Designing a minibinder against a Trichomonas vaginalis His-Me finger endonuclease

A threonine, small and branched, with both a hydroxyl and a methyl group, sits in a loop of our target, a Trichomonas vaginalis protein of the His-Me finger endonuclease family. The sequence used may be just one domain of it, and the binder is a helical miniprotein of 65 residues.

Target sequence: MENNNWETLVADEDYEINTKYPYQIRRKKNGKTVSEYEEKNGYIRLTLNGKKYLKHRLIAIQWIDNPGSFGEVDHYDKVRNNNKIDNLHWCSSSTNNRNRSKANGVEYNFVDEISENSITVSHYGNHEFEDLFYDINADLFYYYNGRQYKELYINENINGSLYVNVYDVNGKRTCITYSKFKRLHNLI

Starting binder: SEEERERAKKEFIRELTREVAANAKNYQELRRLIRQAELEFMEKFGPITLAQAKEMKREVERLFQ

Here is the predicted structure of the unmutated complex.
């Protein structure tokens, strides 16, 4: 009656998950709550029938549609123990890598909007991209994560050439050189 | 004229939208065909803008259902 908030866990039918935050998981047989552990990287881990799981993945499998058949789950706010449903989304490996808020001591800027005349960068060289944009007015590249645009870090090589590091749809890393990009798109 | 060019862009986007929606067999193919359509647009008219890409994607997804 008062705990009608429980559903069978899709990932393991021996368990059930509470539909109310924090989405506790318990074994059906005895009602025993499953222990959760925060890893050093911030993710919440638990064990079901001897197999290890990441909680955000269990929640996404349970309640978040995946029509694109993506393999990874990302936290919109980049807080890895914030497993509220509206903070999670399915994404590719390249999107997941792109949405990090901090890497190697560098914090990245995220904005809600970029210019409507921004160029959609679908192709560069032999690489294809999703969710990659160039804002002509700002002179900056961005990745869209479904809610916000992440400003890409501008690198400079020894010759003074500016470039950004990007990931294609297969997760392969490459770079886009500013001068070459602008020439290819008739911006210079 | 610029007005004629903008009308041609809009018409081409509509044609690309219909072709993508009609030919995609699943959601992964839909995304691939959208990228191909963006390349076709770029080759004829130059880069597709964020506004244009959003409209095409939204309409493709509506028609795909």

Every structure and every change in binding described here comes from computation, with nothing measured at the bench. Each round makes one mutation in the current lead, the best design so far. At first that is the starting binder, which cannot be placed reliably on the target.

Round 1. E38K reverses a charge in the binder's second helix, where Glu38 has no known partner. The variant is predicted to be affinity-lowering. Its placement is also uncertain, so contacts cannot tell us why.

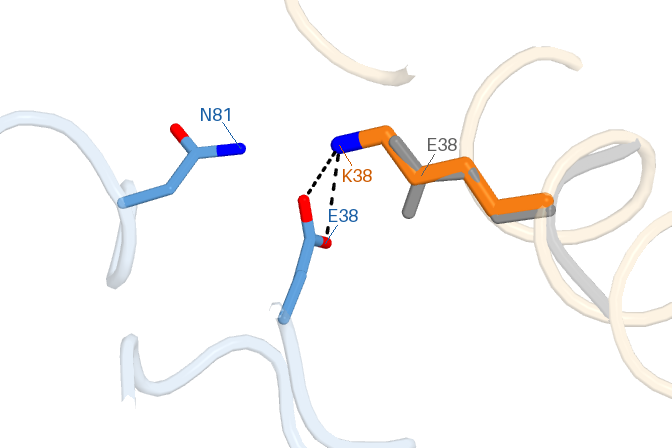
E38K near the target's own Glu38 and Asn81, with the old binder laid onto the new pose, the old side chain gray, the new one orange and target residues blue. Throughout, dashed lines are the polar contacts of just the one model drawn; the text follows the consensus of the predictions, so the two can differ.

Round 2. P47I replaces a rigid proline, also without assignable contacts, in the loop between the binder's second and third helices. Predicted binding is impaired. No dependable pose emerges, though losing proline may loosen the loop.

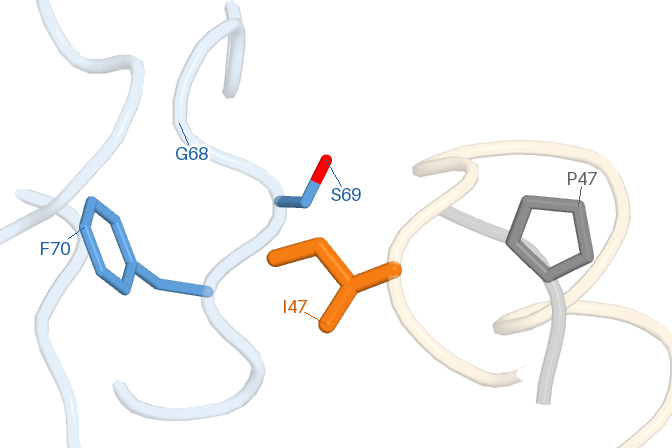
P47I near target Gly68, Ser69 and Phe70, with the old binder laid onto the new pose.

Round 3. T49I exchanges a hydroxyl for a hydrocarbon group in the same loop, where the partners of Thr49 are unknown. The target is expected to be bound less well than by the current lead. The binder remains unplaced, leaving the cause open.

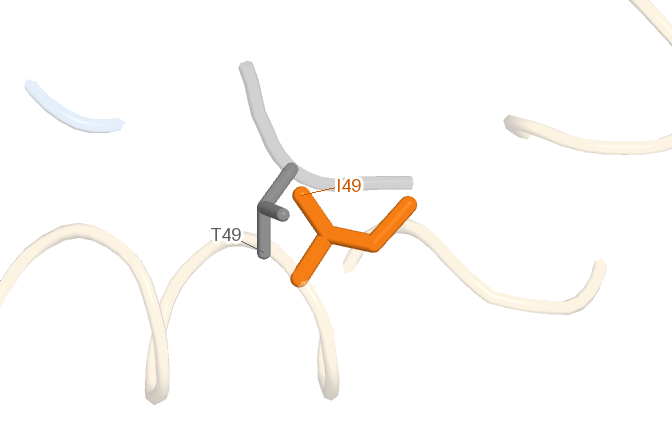
T49I, with the old binder laid onto the new pose and no target residue close enough to draw.

Round 4. E38Q removes the charge of binder Glu38, still without a known partner, while keeping its shape. The model classes this variant as affinity-lowering. Neutralizing this position does not by itself settle the pose.

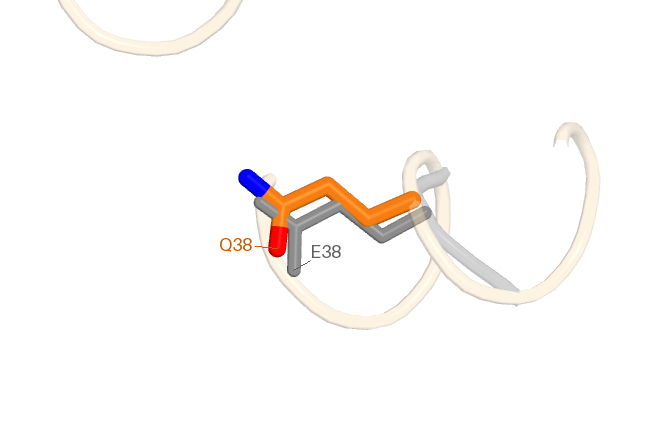
E38Q, with the old binder laid onto the new pose and no target residue within drawing range.

Round 5. A53T adds a hydroxyl and a methyl group to Ala53, in the binder's third helix, which has no defined contacts yet. Predicted binding is greatly improved. The binder now takes a definite position, with its Thr53 resting against target Thr120 and hydrogen bonding to it. That pairing probably helps fix the two proteins in register. The A53T design becomes the current lead.

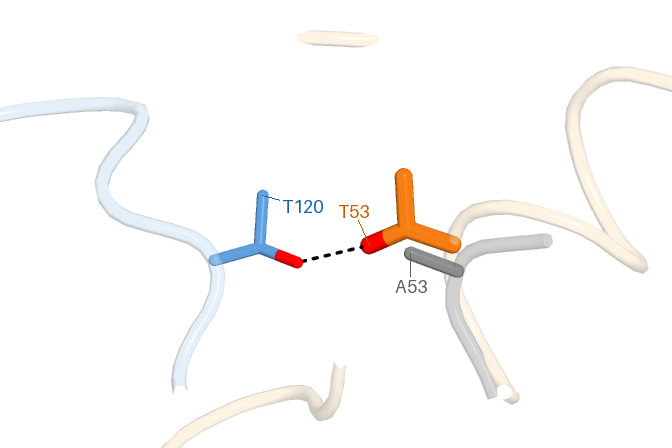
A53T beside target Thr120.

Round 6. R35T shortens Arg35, in the binder's second helix, which forms salt bridges with target Glu128 and Glu130 and lies against Val169. The target is expected to be bound far less well. The pose becomes unreliable again, plausibly because threonine has neither the charge nor the reach to engage those glutamates.

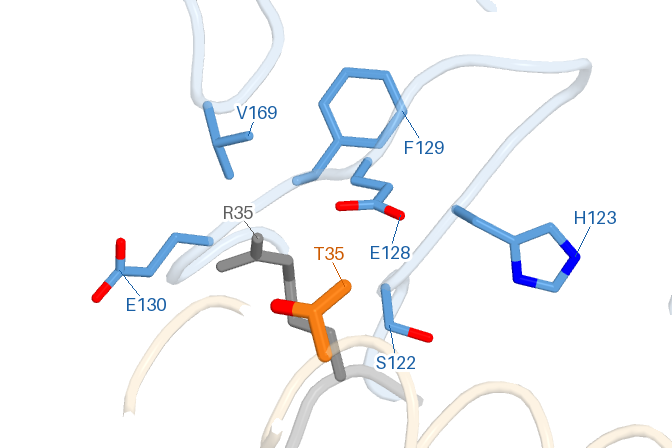
R35T with nearby target residues, including Glu128, Glu130 and Val169.

Round 7. E38K is tried on the current lead, where binder Glu38 touches target Ser122. The variant is predicted to be strongly affinity-lowering, and the binder loses its defined placement. A positive charge may sit badly here, but without a trustworthy structure that is conjecture.

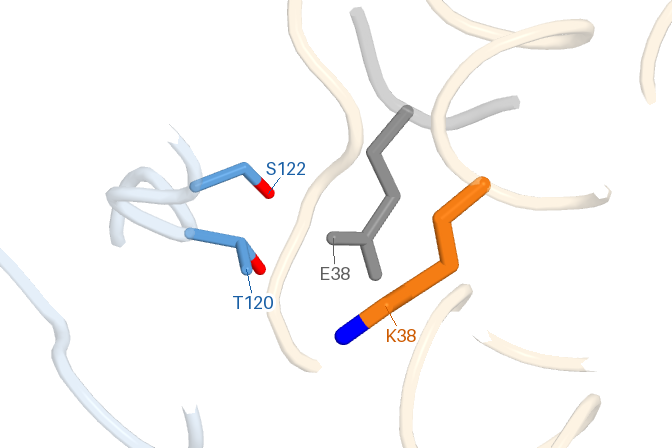
E38K beside target Thr120 and Ser122.

Round 8. L50H alters the start of the binder's third helix, where Leu50 nestles against target Ile114, Glu116 and Phe133 and forms a main-chain hydrogen bond with Ser118. Modelled binding is impaired. Histidine keeps that bond and the contacts with Ile114 and Phe133, trades Glu116 for Ser118, and both touches and hydrogen bonds to Tyr149. This largely hydrophobic patch probably prefers leucine to a polar ring: an extra hydrogen bond need not repay the cost of burying polar atoms.

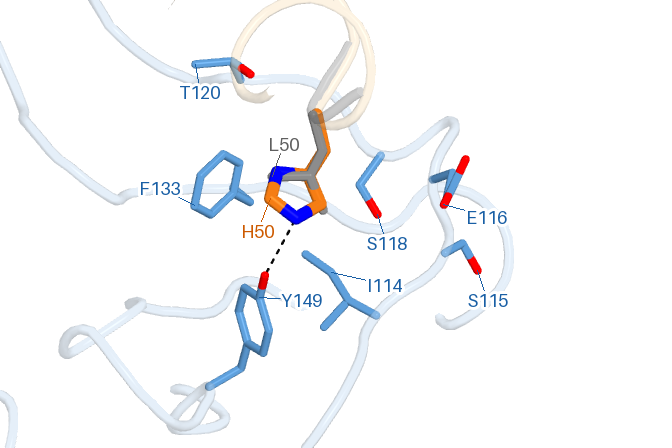
L50H among target residues including Ile114, Ser118, Phe133 and Tyr149.

Round 9. L39R puts a charge in the binder's second helix, where Leu39 leans on target His123. The target is expected to be bound less well than by the current lead. Arginine keeps the contact and adds a hydrogen bond to His123, so the contacts alone do not explain the loss. Stripping water from a charged, flexible side chain may cost more than the bond returns.

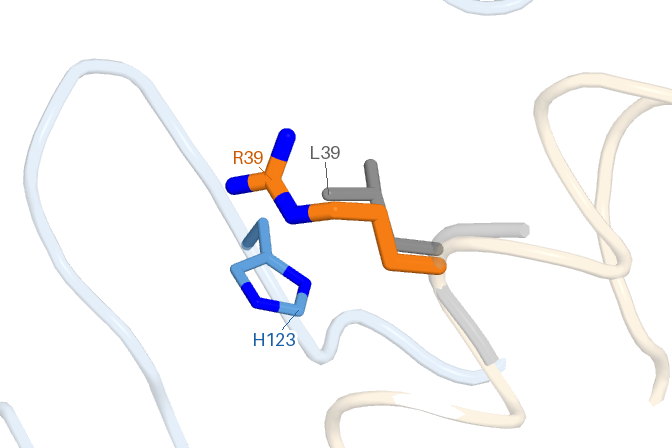
L39R beside target His123.

Round 10. E38M replaces binder Glu38, which touches target Ser122, with a flexible, nonpolar side chain. The variant is predicted to be affinity-enhancing. Met38 lies against Thr120 as well as Ser122. Since lysine fares poorly here, and glutamine does not help the starting binder, the likely benefit is nonpolar packing rather than mere loss of the negative charge. E38M joins A53T in the current lead.

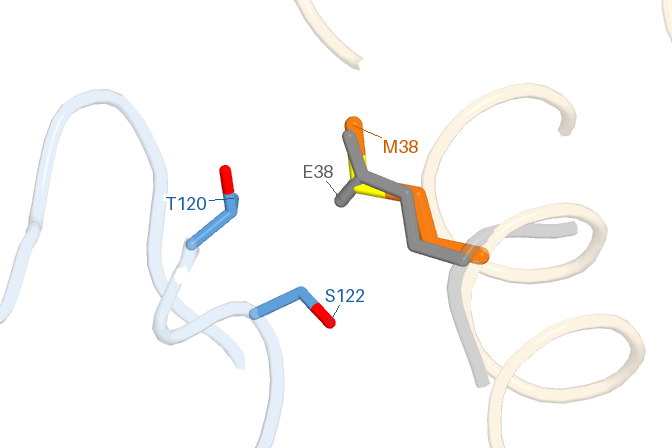
E38M beside target Thr120 and Ser122.

Round 11. I48M removes the branching from binder loop residue Ile48, which presses on target Thr120 and pairs with it backbone to backbone. Computed binding is greatly improved. Met48 keeps the pairing and gives up the packing, while a further hydrogen bond involving backbone forms with Thr120. An unbranched side chain may let the loop settle into better bonding geometry, though the contacts only partly explain so large a gain. The current lead now carries A53T, E38M and I48M.

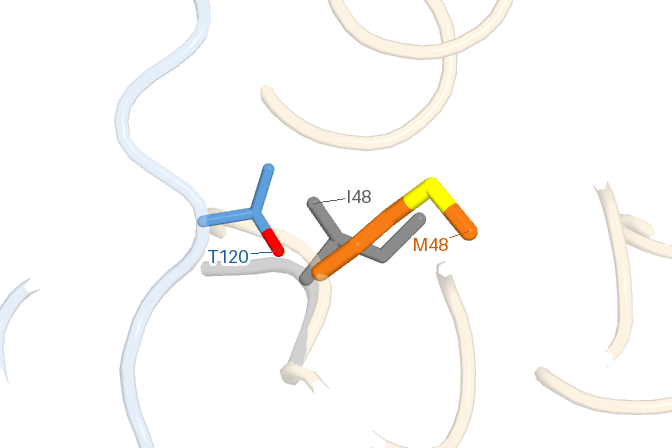
I48M beside target Thr120.

Round 12. R35Y puts an aromatic ring in place of binder Arg35, the partner of target Glu128, Glu130 and Val169. The target is expected to be bound far more weakly. Tyr35 touches Phe129 and Glu130, but the salt bridges vanish and binder Met38 slips off Thr120. Bulk apparently cannot stand in for positive charge at this acidic patch.

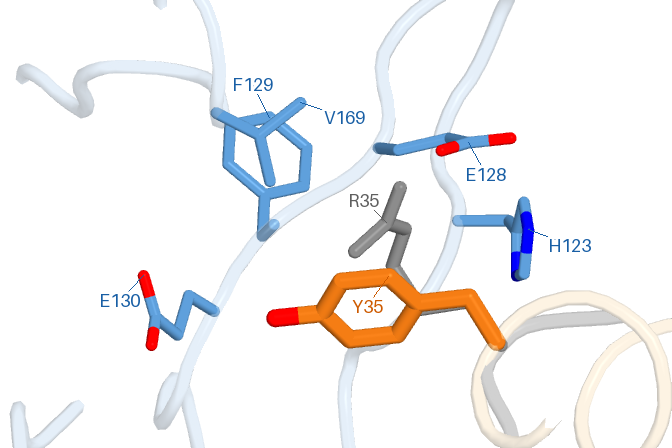
R35Y with nearby target residues, including Glu128, Phe129 and Glu130.

Round 13. A51R lengthens Ala51, in the binder's third helix, which touches target Glu116 and shares a main-chain hydrogen bond with it. The model classes the variant as roughly affinity-preserving. Arginine makes the same contacts and no salt bridge, suggesting that this position works mainly through its backbone. The lead keeps alanine.

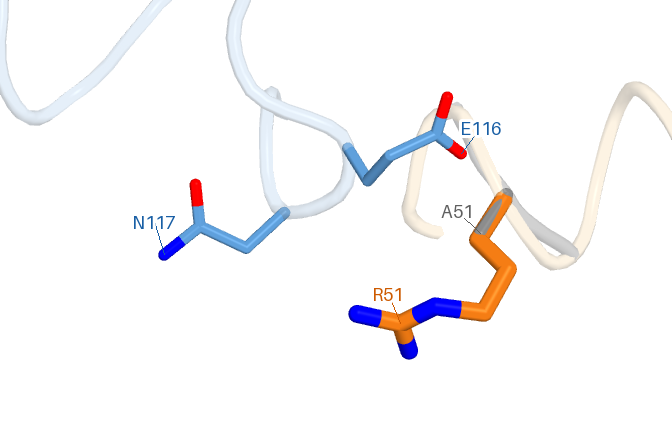
A51R beside target Glu116 and Asn117.

Round 14. K54Y replaces Lys54, in the same helix, which forms a salt bridge with target Glu116. Predicted binding is severely impaired. Tyr54 hydrogen bonds to target Tyr149 instead, and binder Ala51 no longer rests against Glu116. The charge pair probably holds this part of the target loop against the helix in a way the new bond cannot.

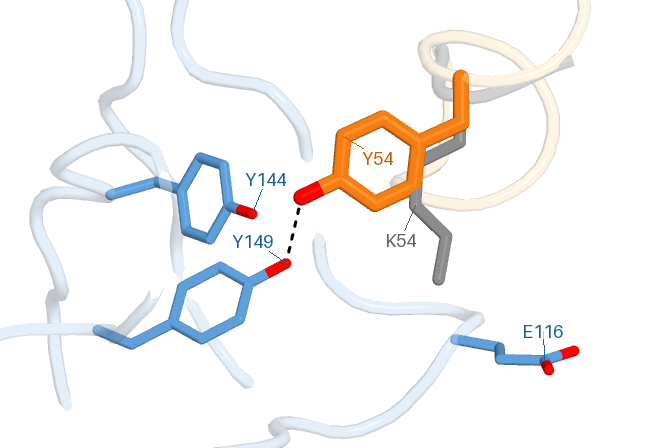
K54Y with target Glu116, Tyr144 and Tyr149.

Round 15. T49H enlarges binder loop residue Thr49, which touches target Asn117 and makes a hydrogen bond involving backbone with Thr120. The target is expected to be bound less well. His49 contacts Asn117 and Ser118, but its bond to Thr120 is gone, as is the one gained with Met48. Isoleucine also does worse here in the starting binder, so threonine's small size and hydroxyl may both matter to the loop's fit.

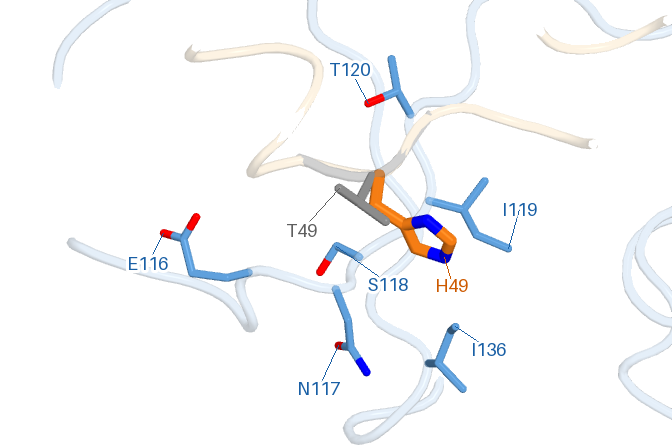
T49H with nearby target residues, including Asn117, Ser118 and Thr120.

Round 16. R31A trims Arg31, in the binder's second helix, which lies against target Phe70 and forms a salt bridge with Glu130. The variant is predicted to be about affinity-preserving. Alanine only grazes Glu130, while binder Gln28 gains a contact with target Gly68. That contact may compensate, or the salt bridge may add little while Arg35 also engages Glu130. The lead keeps Arg31.

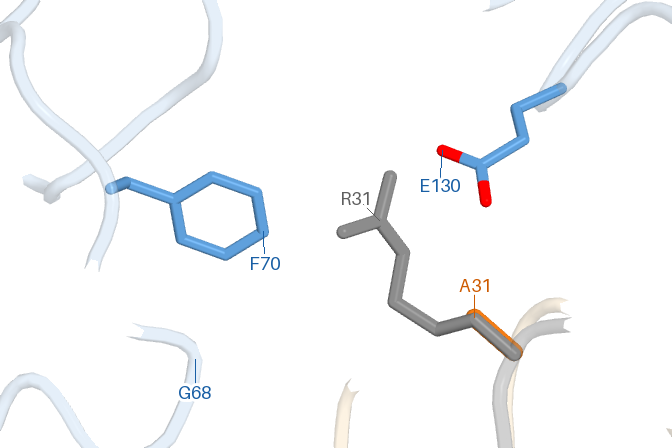
R31A with target Gly68, Phe70 and Glu130.

Round 17. T53A returns binder Thr53, hydrogen bonded to target Thr120, to its original alanine. Modelled binding is greatly impaired. Alanine touches Thr120 but cannot make the bond, and binder Ala51 loses its packing against Glu116. The hydroxyl therefore seems to matter even with both methionines in place.

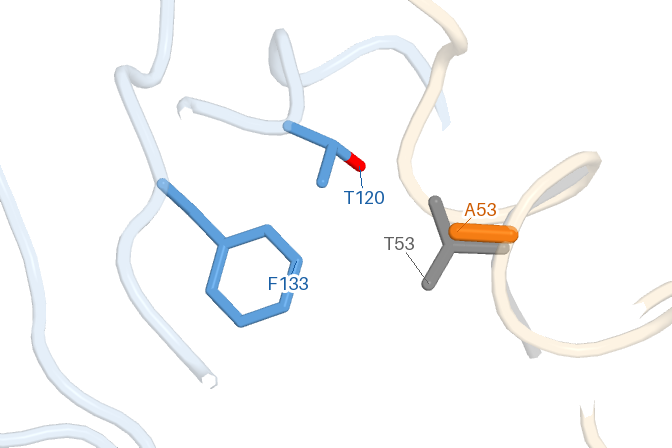
T53A with target Thr120 and Phe133.

Round 18. R35A cuts binder Arg35 back to a methyl group, removing the side chain that reaches target Glu128, Glu130 and Val169. The target is expected to be bound far less well. Ala35 merely touches Glu128, and binder Met38 again loses Thr120. With threonine, tyrosine and alanine all faring badly, the common cause is probably the missing long, positive side chain.

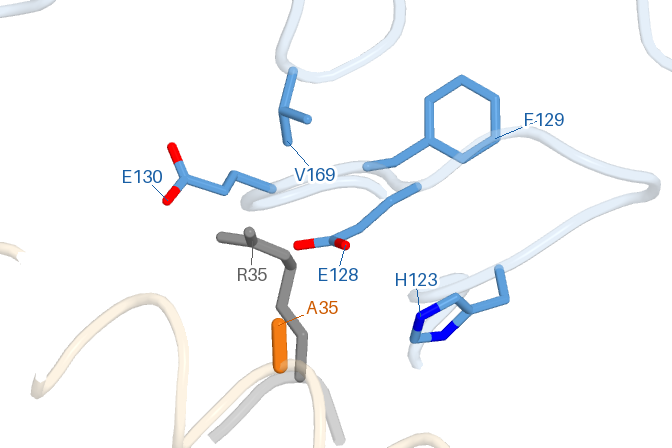
R35A with nearby target residues, including Glu128, Glu130 and Val169.

The best design overall is the lead from round 11, carrying E38M, I48M and A53T. It is predicted to bind far better than the starting binder, with a confidently modelled interface.

Final binder: SEEERERAKKEFIRELTREVAANAKNYQELRRLIRQAMLEFMEKFGPMTLAQTKEMKREVERLFQ

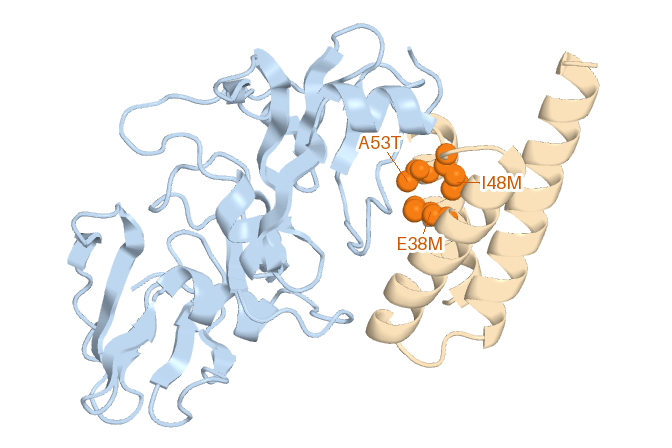
The whole final complex, with the target pale blue, the binder pale orange and the side chains that differ from the start as orange spheres.

The predictions favor a binder built around target Thr120 and its loop. They favor a small hydrogen-bonding threonine at binder position 53, nonpolar methionine at 38, and unbranched methionine at 48 next to Thr49, with backbone hydrogen bonds running along target Glu116, Ser118 and Thr120. On either side they favor long, positive side chains: binder Arg35 for target Glu128 and Glu130, and binder Lys54 for target Glu116. Leucine is preferred at 50, against target Ile114, Phe133 and Tyr149, and at 39, against target His123.

Binder positions 31 and 51 tolerate the substitutions tried, while the contacts of binder Tyr27 with target Pro67 and Gly68, and of binder Lys57 with target Asp131, remain untested. The predictions argue against lysine at 38, against removing the charge at 35 or 54 or the hydroxyl at 53, and against trading either leucine for a polar side chain merely to gain a hydrogen bond.